The binder covers a patch of a metal-binding protein from Selenomonadaceae where helices, loops and a strand present aromatic and aliphatic side chains among charged ones. It is a minibinder of 63 residues with three helices. Every structure and outcome here comes from computation, with nothing measured in a lab.

Target sequence: MYSVNYQKNFINIEEFKRKYQNQEKFLAYCKECPRYNNTWSCPPLAFDVNEYLDKYTYVYVVCAKITLDERIIHEADTPDKVKDIGWKILCEIKANLEESLRSMEQLVPESISLSSGGCNNCSICTRKDGIPCRLPDKMRYSMDAFGFDLTAITKDLFNIDIQWCKDSLPKYFTLIHGLLTKSNVKAELWNL

Starting binder: MKKKDLVDLAKGLTESQLKAMIKVLAKFGIDLGDKDDDDDLTEEQYEFIKSFFYFLMNNYYRI

Structure prediction before any mutation:
């Protein structure tokens, strides 16, 4: 079906913000998303992003490169199949990576992970009804919501050019997650 | 990247995704309506459009 390769890179949070953050630009993207003001992990956020980030010293950036099997690319021969199959795969790997990084939080004091894209933990987010998040221990904010340029990060830190999804599934997808830390994380602790 | 290459990429977008892209581009002063198909996009315009497509892949794709 597909294979997943994980790569990590390590960078100081101040350098990461300087090189890859543009809050005005990516907030404009979020405002056009149906999830804006409807998902607790998405803007508008109740806090200042840079105050949140400044609690930490480092970010470990994790890239999942999801290589699709030629058979599944051929199977997805209609726009609806491309959309449904692609989304299913992305959601599966996103959820697995979120769980792995939440496990890392338990091993690394004063750390918190960042996801890619909005929270998918509930079929209907309680934000639509003005009700607090039902799963606050699982919900994570994302690189996108914090204004980070995922295309630039993917190219610069992992040397991967994104592939456009036009009429068919691409040869691969990428997801960018992170772990915010106050100290270095020893290599033997990583479960990826 | 020429304007026509962008048109080819846009064929994979839903109508709502295309409207969102046009609206965001306009907010940042990017109006492609006055360019010919063979006109080059500036590097800044191209990078802006690339990052929007990545955002779509991660957030809008199921729409």
């Amino acid at each position: 079906m597909y294979s997943v390769n994980y790569q990590k890179n390590f960078i100081n949070i101040e350098e990461f913000k300087r090189k890859y953050q543009n809050q005005e630009k990516f907030l404009a993207y979020c405002k056009e998303c149906p999830r804006y003001n409807n998902t607790w992990s998405c803007p508008p956020l109740a806090f200042d992003v840079n105050e949140y980030l400044d609690k930490y010293t480092y970010v470990y950036v994790v890239c999942a490169k999801i290589t699709l099997d030629e058979r599944i690319i051929h199977e997805a021969d209609t726009p609806d199949k491309v959309k449904d199959i692609g989304w299913k795969i992305l959601c599966e790997i996103k959820a697995n990576l979120e769980e792995s990084l939440r496990s890392m939080e338990q091993l690394v004091p004063e750390s918190i992970s960042l996801s890619s894209g909005g929270c998918n933990n509930c079929s209907i987010c309680t934000r639509k009804d003005g009700i607090p998040c039902r799963l606050p221990d699982k919900m994570r904010y994302s690189m996108d919501a914090f204004g980070f340029d995922l295309t630039a990060i993917t190219k610069d830190l992992f040397n991967i050019d994104i592939q456009w999804c036009k009429d068919s599934l691409p040869k691969y997808f990428t997801l960018i997650h992170g772990l915010l830390t106050k100290s270095n994380v020893k290599a033997e602790l990583w479960n990826l | 990247m020429k304007k026509k290459d962008l048109v080819d990429l846009a064929k994979g977008l839903t109508e709502s995704q295309l409207k969102a892209m046009i609206k965001v581009l306009a907010k940042f002063g990017i109006d492609l309506g006055d360019k010919d198909d063979d006109d080059d996009l500036t590097e800044e315009q191209y990078e802006f459009i690339k990052s929007f497509f990545y955002f779509l892949m991660n957030n809008y794709y199921r729409i």

Each variant is made from the best design so far, called the baseline, and compared with it. Changes are always in the binder and carry forward only when a variant becomes the baseline.

The first variant is Val24→Lys + Arg62→Phe. Val24, in helix 2, rests on target Tyr29, while Arg62, in the C-terminal tail, lies against target Trp87. The pair is expected to weaken the complex greatly, and no reliable pose emerges. A charge in place of a nonpolar contact may be costly, but the two effects cannot be separated.

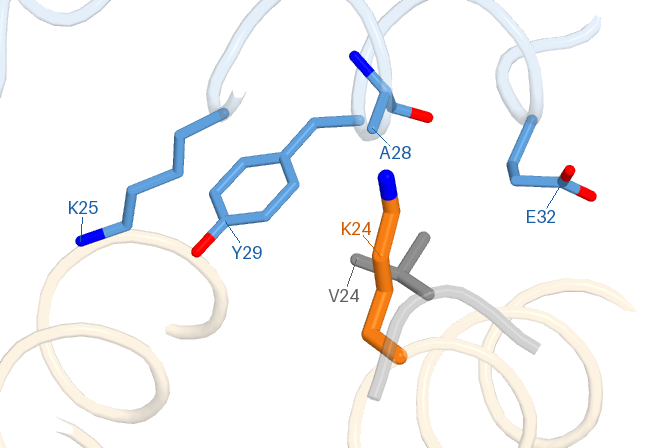
Val24→Lys, overlaid on the baseline pose near target Tyr29 and Glu32, with the old side chain gray, the new one orange and target residues blue. The close-ups each come from a single predicted structure, whose polar contacts are dashed; the text counts only contacts that most of the models share.

Lys23→Asn + Arg62→Met alters a helix 2 salt bridge to target Glu32 and the tail's contact with target Trp87. The modeled complex suggests essentially unchanged binding. Asn23 hydrogen-bonds to Glu32 and Met62 still meets Trp87, so neither positive charge seems essential.

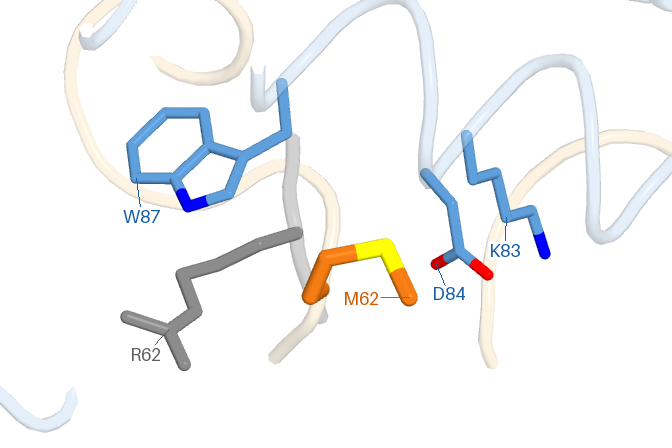
Arg62→Met beside target Lys83, Asp84 and Trp87.

In Ala20→Leu + Asn59→Asp, the helix 2 alanine touches target Glu32, and the helix 3 asparagine hydrogen-bonds to target Asp144 and the Gly118 backbone. If tested, this variant should fall far behind the baseline. Its placement is uncertain. Repulsion between Asp59 and target Asp144 is plausible, as is crowding by leucine.

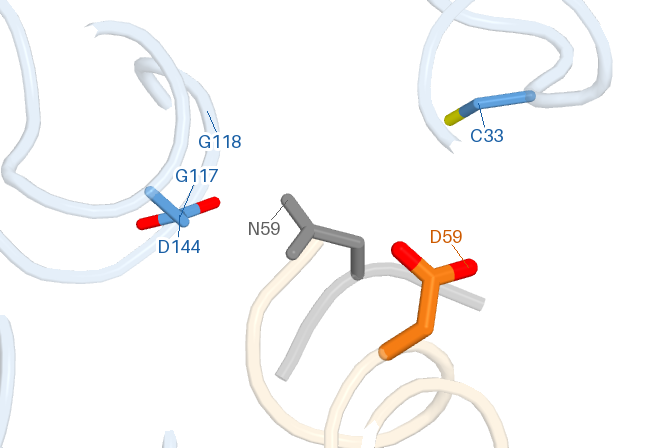
Asn59→Asp near target Gly117, Gly118 and Asp144.

Phe52→Met replaces a helix 3 ring that leans on target Tyr29. The complex is expected to remain about as stable. Methionine keeps that contact, suggesting that a flexible nonpolar chain can stand in for the ring.

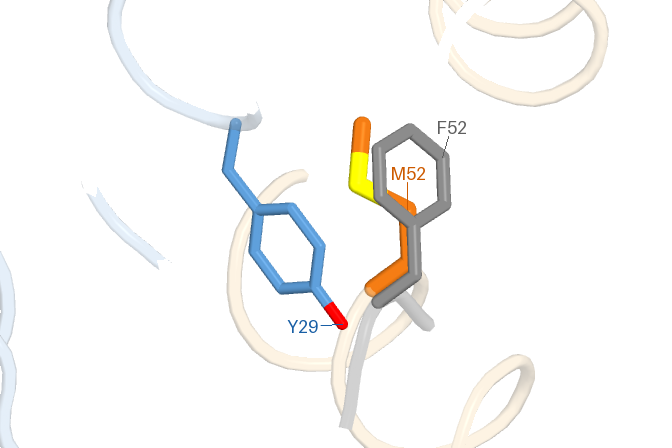
Phe52→Met next to target Tyr29.

Arg62→Leu alone shortens the tail side chain lying on target Trp87. Modeling suggests binding stays about the same. Leu62 merely grazes target Lys83, so the arginine's contact probably contributes little.

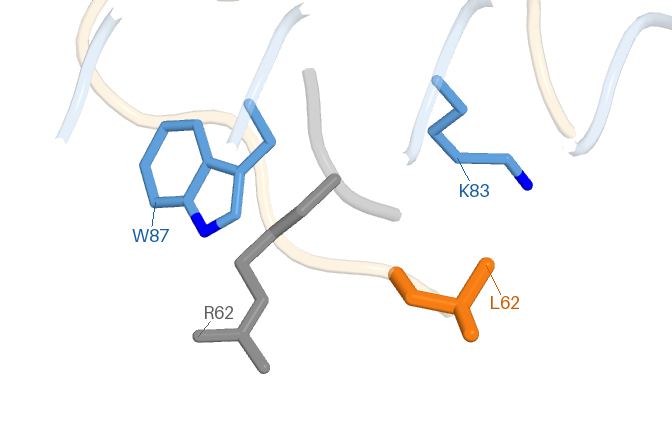
Arg62→Leu with target Lys83 and Trp87.

Leu9→Gln + Ser51→Tyr involves two helices. Leu9, in helix 1, touches target Trp164 and Lys166, while Ser51, in helix 3, hydrogen-bonds to target Lys25 and Tyr29. In a test, the pair should trail the baseline badly. No dependable pose is found. Tyrosine may not fit the serine's space, though losing leucine could also matter.

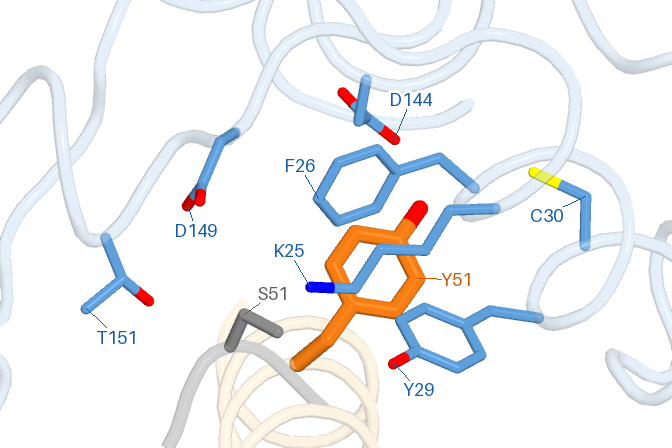
Ser51→Tyr among target Lys25, Phe26 and Tyr29.

Tyr61→Gln + Arg62→Trp changes two tail residues that touch target Trp87, with Tyr61 also reaching target Lys83, Gly86 and Cys165. The expected strength of the complex is about the same. Gln61 meets Trp87 and Trp62 takes over Cys165, perhaps offsetting the lost tyrosine.

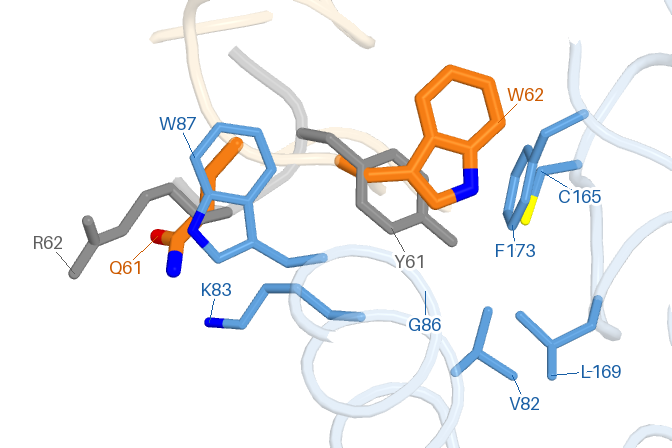
Tyr61→Gln + Arg62→Trp near target Trp87 and Cys165.

In Asn58→Glu + Arg62→Leu, the helix 3 asparagine brushes target residues including Asp144, Leu150 and Leu175, and the arginine rests on target Trp87. Modeling suggests much looser binding, with no trustworthy placement. Since Leu62 alone makes little difference, Glu58 is the likelier cause, putting a longer, negative side chain near an aspartate and nonpolar groups.

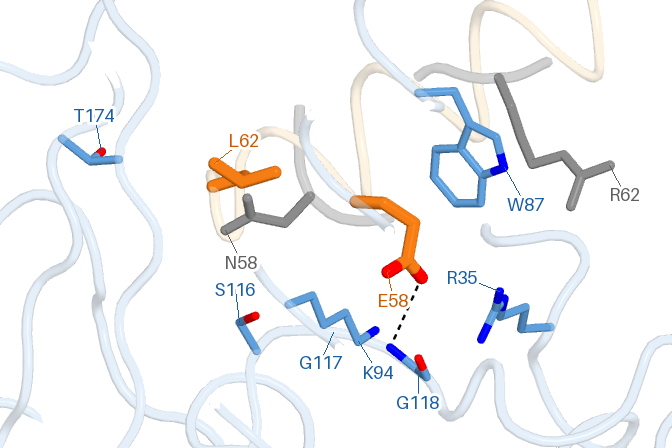
Asn58→Glu + Arg62→Leu with target Trp87, Ser116 and Gly117.

Tyr61→Met + Arg62→Asn replaces the two tail residues lying against target Trp87. If tested, it should come out ahead, and it becomes the baseline. Met61 lies on target Gly86, Trp87 and Cys165, while Asn62 touches target Lys83 and Trp87 and hydrogen-bonds to Asp84. A pliable hydrophobic chain beside a short polar one may suit this partly charged surface, though neither change is isolated.

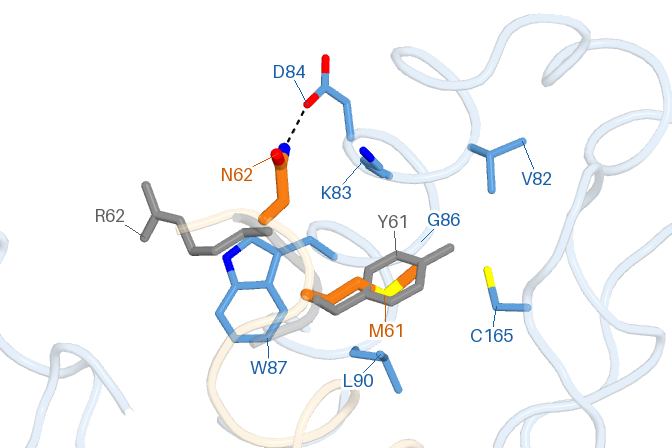
Tyr61→Met + Arg62→Asn beside target Asp84, Gly86, Trp87 and Cys165.

Asn58→Ser shortens a helix 3 residue that now sits against target Ser116. The change is expected to weaken the complex. Ser58 hydrogen-bonds to Ser116, but binder Tyr54 and the Asn59 backbone lose hydrogen bonds to target Thr154 and Arg35, respectively. The smaller residue may let the helix settle less favorably.

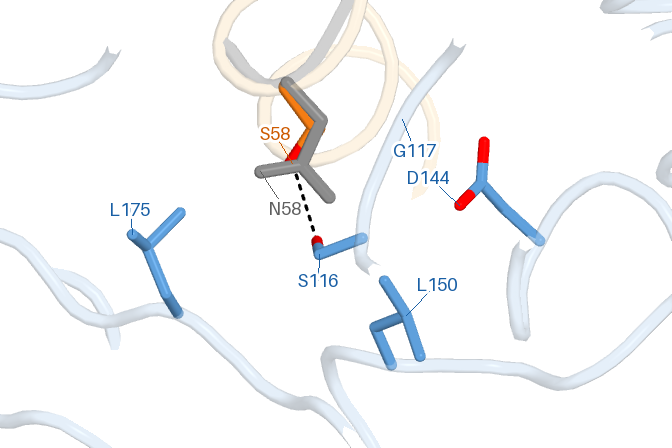
Asn58→Ser near target Ser116, Asp144 and Leu150.

Asn58→Ser + Ile63→Val combines that change beside target Ser116 with a trim of the terminal residue, which touches target Trp87. The modeled complex suggests far looser binding. Ser58 only skims the surface, Val63 finds no lasting contact, and binder Met61 leaves target Gly86 and Trp87. Because the drop exceeds that for Ser58 alone, isoleucine may help seat the tail.

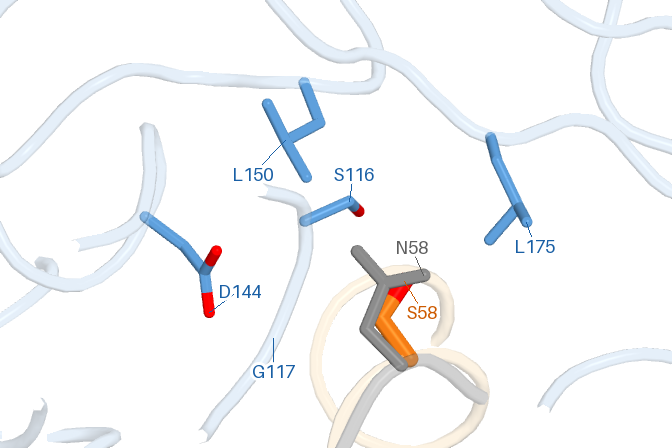
Asn58→Ser in the paired variant, with target Ser116, Gly117 and Leu150.

In Lys50→Glu + Tyr60→Met, the helix 3 lysine lies along target Thr151, Ile162 and Trp164, and the tail tyrosine meets target Pro34. In a test, this variant should beat the baseline, which it replaces. Glu50 keeps the Thr151 and Trp164 contacts and forms a salt bridge with target Lys155, while Met60 covers target Cys33 and Pro34. The charge pairing, the methionine's fit or both could be responsible.

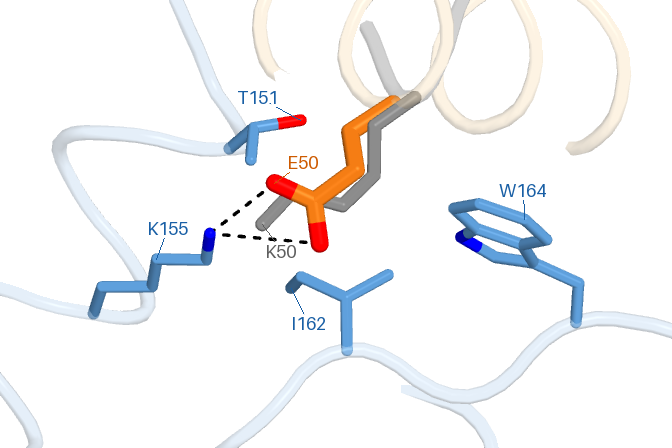
Lys50→Glu among target Thr151, Lys155 and Trp164.

Phe48→Tyr + Met57→Gln falls within helix 3, where Phe48 leans on target Lys25 and Tyr29 and Met57 on target Phe173. The pair is expected to strengthen the complex and joins the baseline. Tyr48 keeps the Lys25 contact and a backbone hydrogen bond to Tyr29. Gln57 retains Phe173, reaches target Leu90 and hydrogen-bonds to the backbone of target Thr174. An amide pairing with that strand is a plausible benefit, though it is not tried separately. Binder Glu50 loses its salt bridge, which therefore seems dispensable.

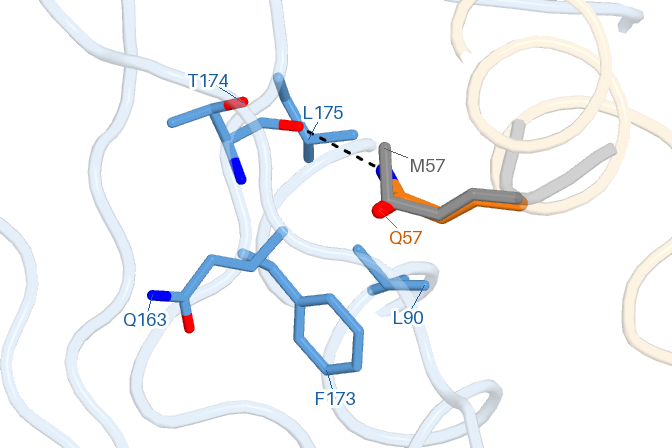
Met57→Gln near target Leu90, Phe173 and Thr174.

In Leu9→Tyr + Tyr54→Phe, the leucine touches target Lys166, while the helix 3 tyrosine nestles against target Leu150, Thr151 and Ile162 and hydrogen-bonds to Thr154 and Thr174. Modeling points to looser binding. Tyr9 contacts target Trp164 and Lys166, and Phe54 preserves the ring's contacts but not the hydrogen bonds. The missing hydroxyl is a likely cause, although Tyr9 may contribute.

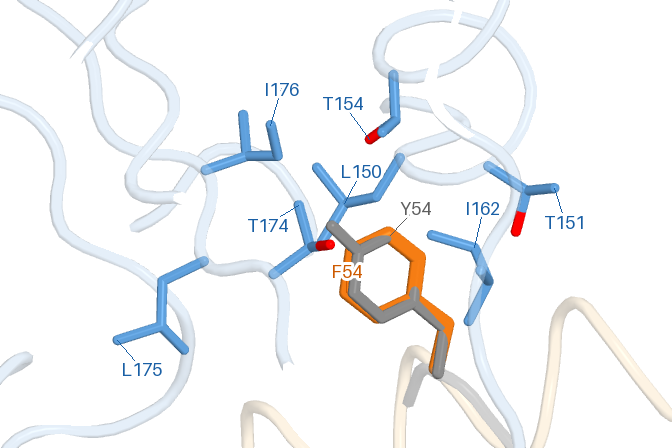
Tyr54→Phe with target Leu150, Thr154, Ile162 and Thr174.

Val24→Leu + Glu50→Asp lengthens a side chain touching target Tyr29 and Glu32 and shortens one spanning target Thr151, Ile162 and Trp164. If tested, it should finish far behind the baseline. Leu24 keeps only Tyr29, and Asp50 only Trp164, to which it hydrogen-bonds. Binder Lys27 and Phe28 also leave target Ala28. Leucine may displace helix 2, or aspartate may lack the necessary reach.

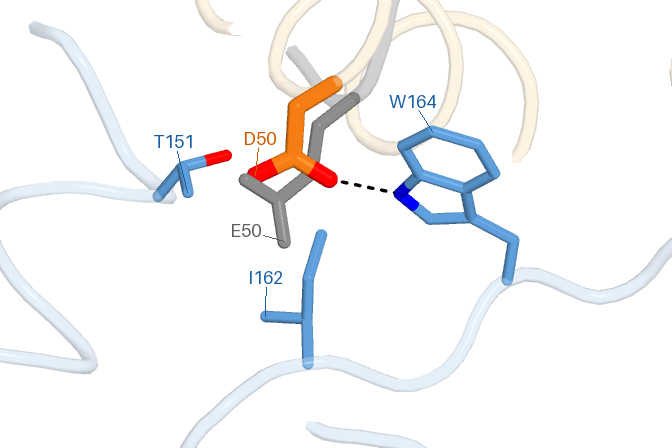
Glu50→Asp beside target Thr151, Ile162 and Trp164.

Tyr48→Val removes a helix 3 ring resting on target Lys25, at a position whose backbone hydrogen-bonds to target Tyr29. It is expected to strengthen the complex and becomes the baseline. Val48 makes only glancing contact with those residues, so the contacts do not explain the gain.

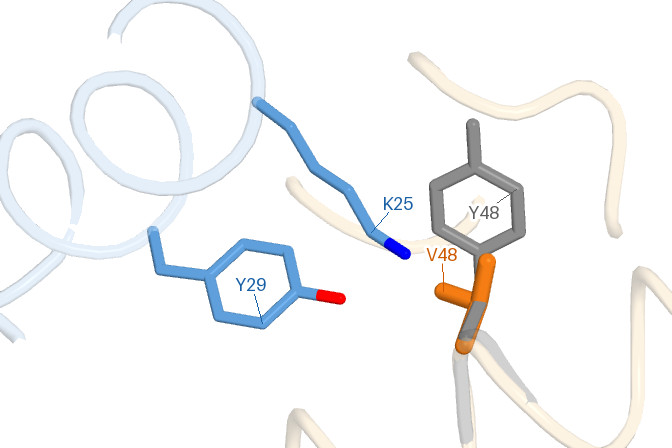
Tyr48→Val next to target Lys25 and Tyr29.

This last baseline is the best design overall, with a confidently modeled interface and a predicted standing far above the start. It carries Phe48→Val + Lys50→Glu + Met57→Gln + Tyr60→Met + Tyr61→Met + Arg62→Asn.

Final binder: MKKKDLVDLAKGLTESQLKAMIKVLAKFGIDLGDKDDDDDLTEEQYEVIESFFYFLQNNMMNI

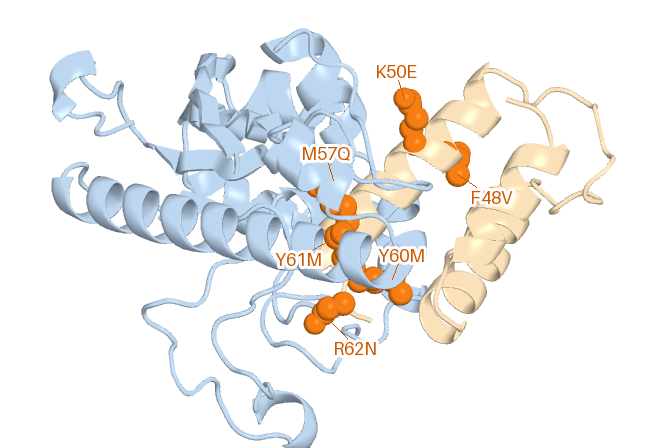
The final complex, with the target pale blue, the binder pale orange and side chains that differ from the start as orange spheres.

For this target, the predictions favor an interface built around binder helix 3. Its aromatic residues supply packing, with Phe53 on target Trp164, Phe55 on target Tyr29, Cys30 and Cys33, and Tyr54 on target Leu150 and Ile162. Hydrogen bonds accompany them, from Tyr54 to target Thr154 and Thr174, Ser51 to target Tyr29, and the amides Gln57, Asn58 and Asn59 to the target's backbone. Around this core they favor valine at binder positions 24 and 48, the reach of glutamate at 50, flexible methionines at 60 and 61, and isoleucine at 63. Position 62 accepts varied side chains.

The predictions disfavor serine at binder position 58 and probably glutamate there too. Less certainly, because these changes come only in pairs, they argue against aspartate at 50 or 59, a bulky ring at 51, a larger or charged residue at 24, and removing the hydroxyl from Tyr54.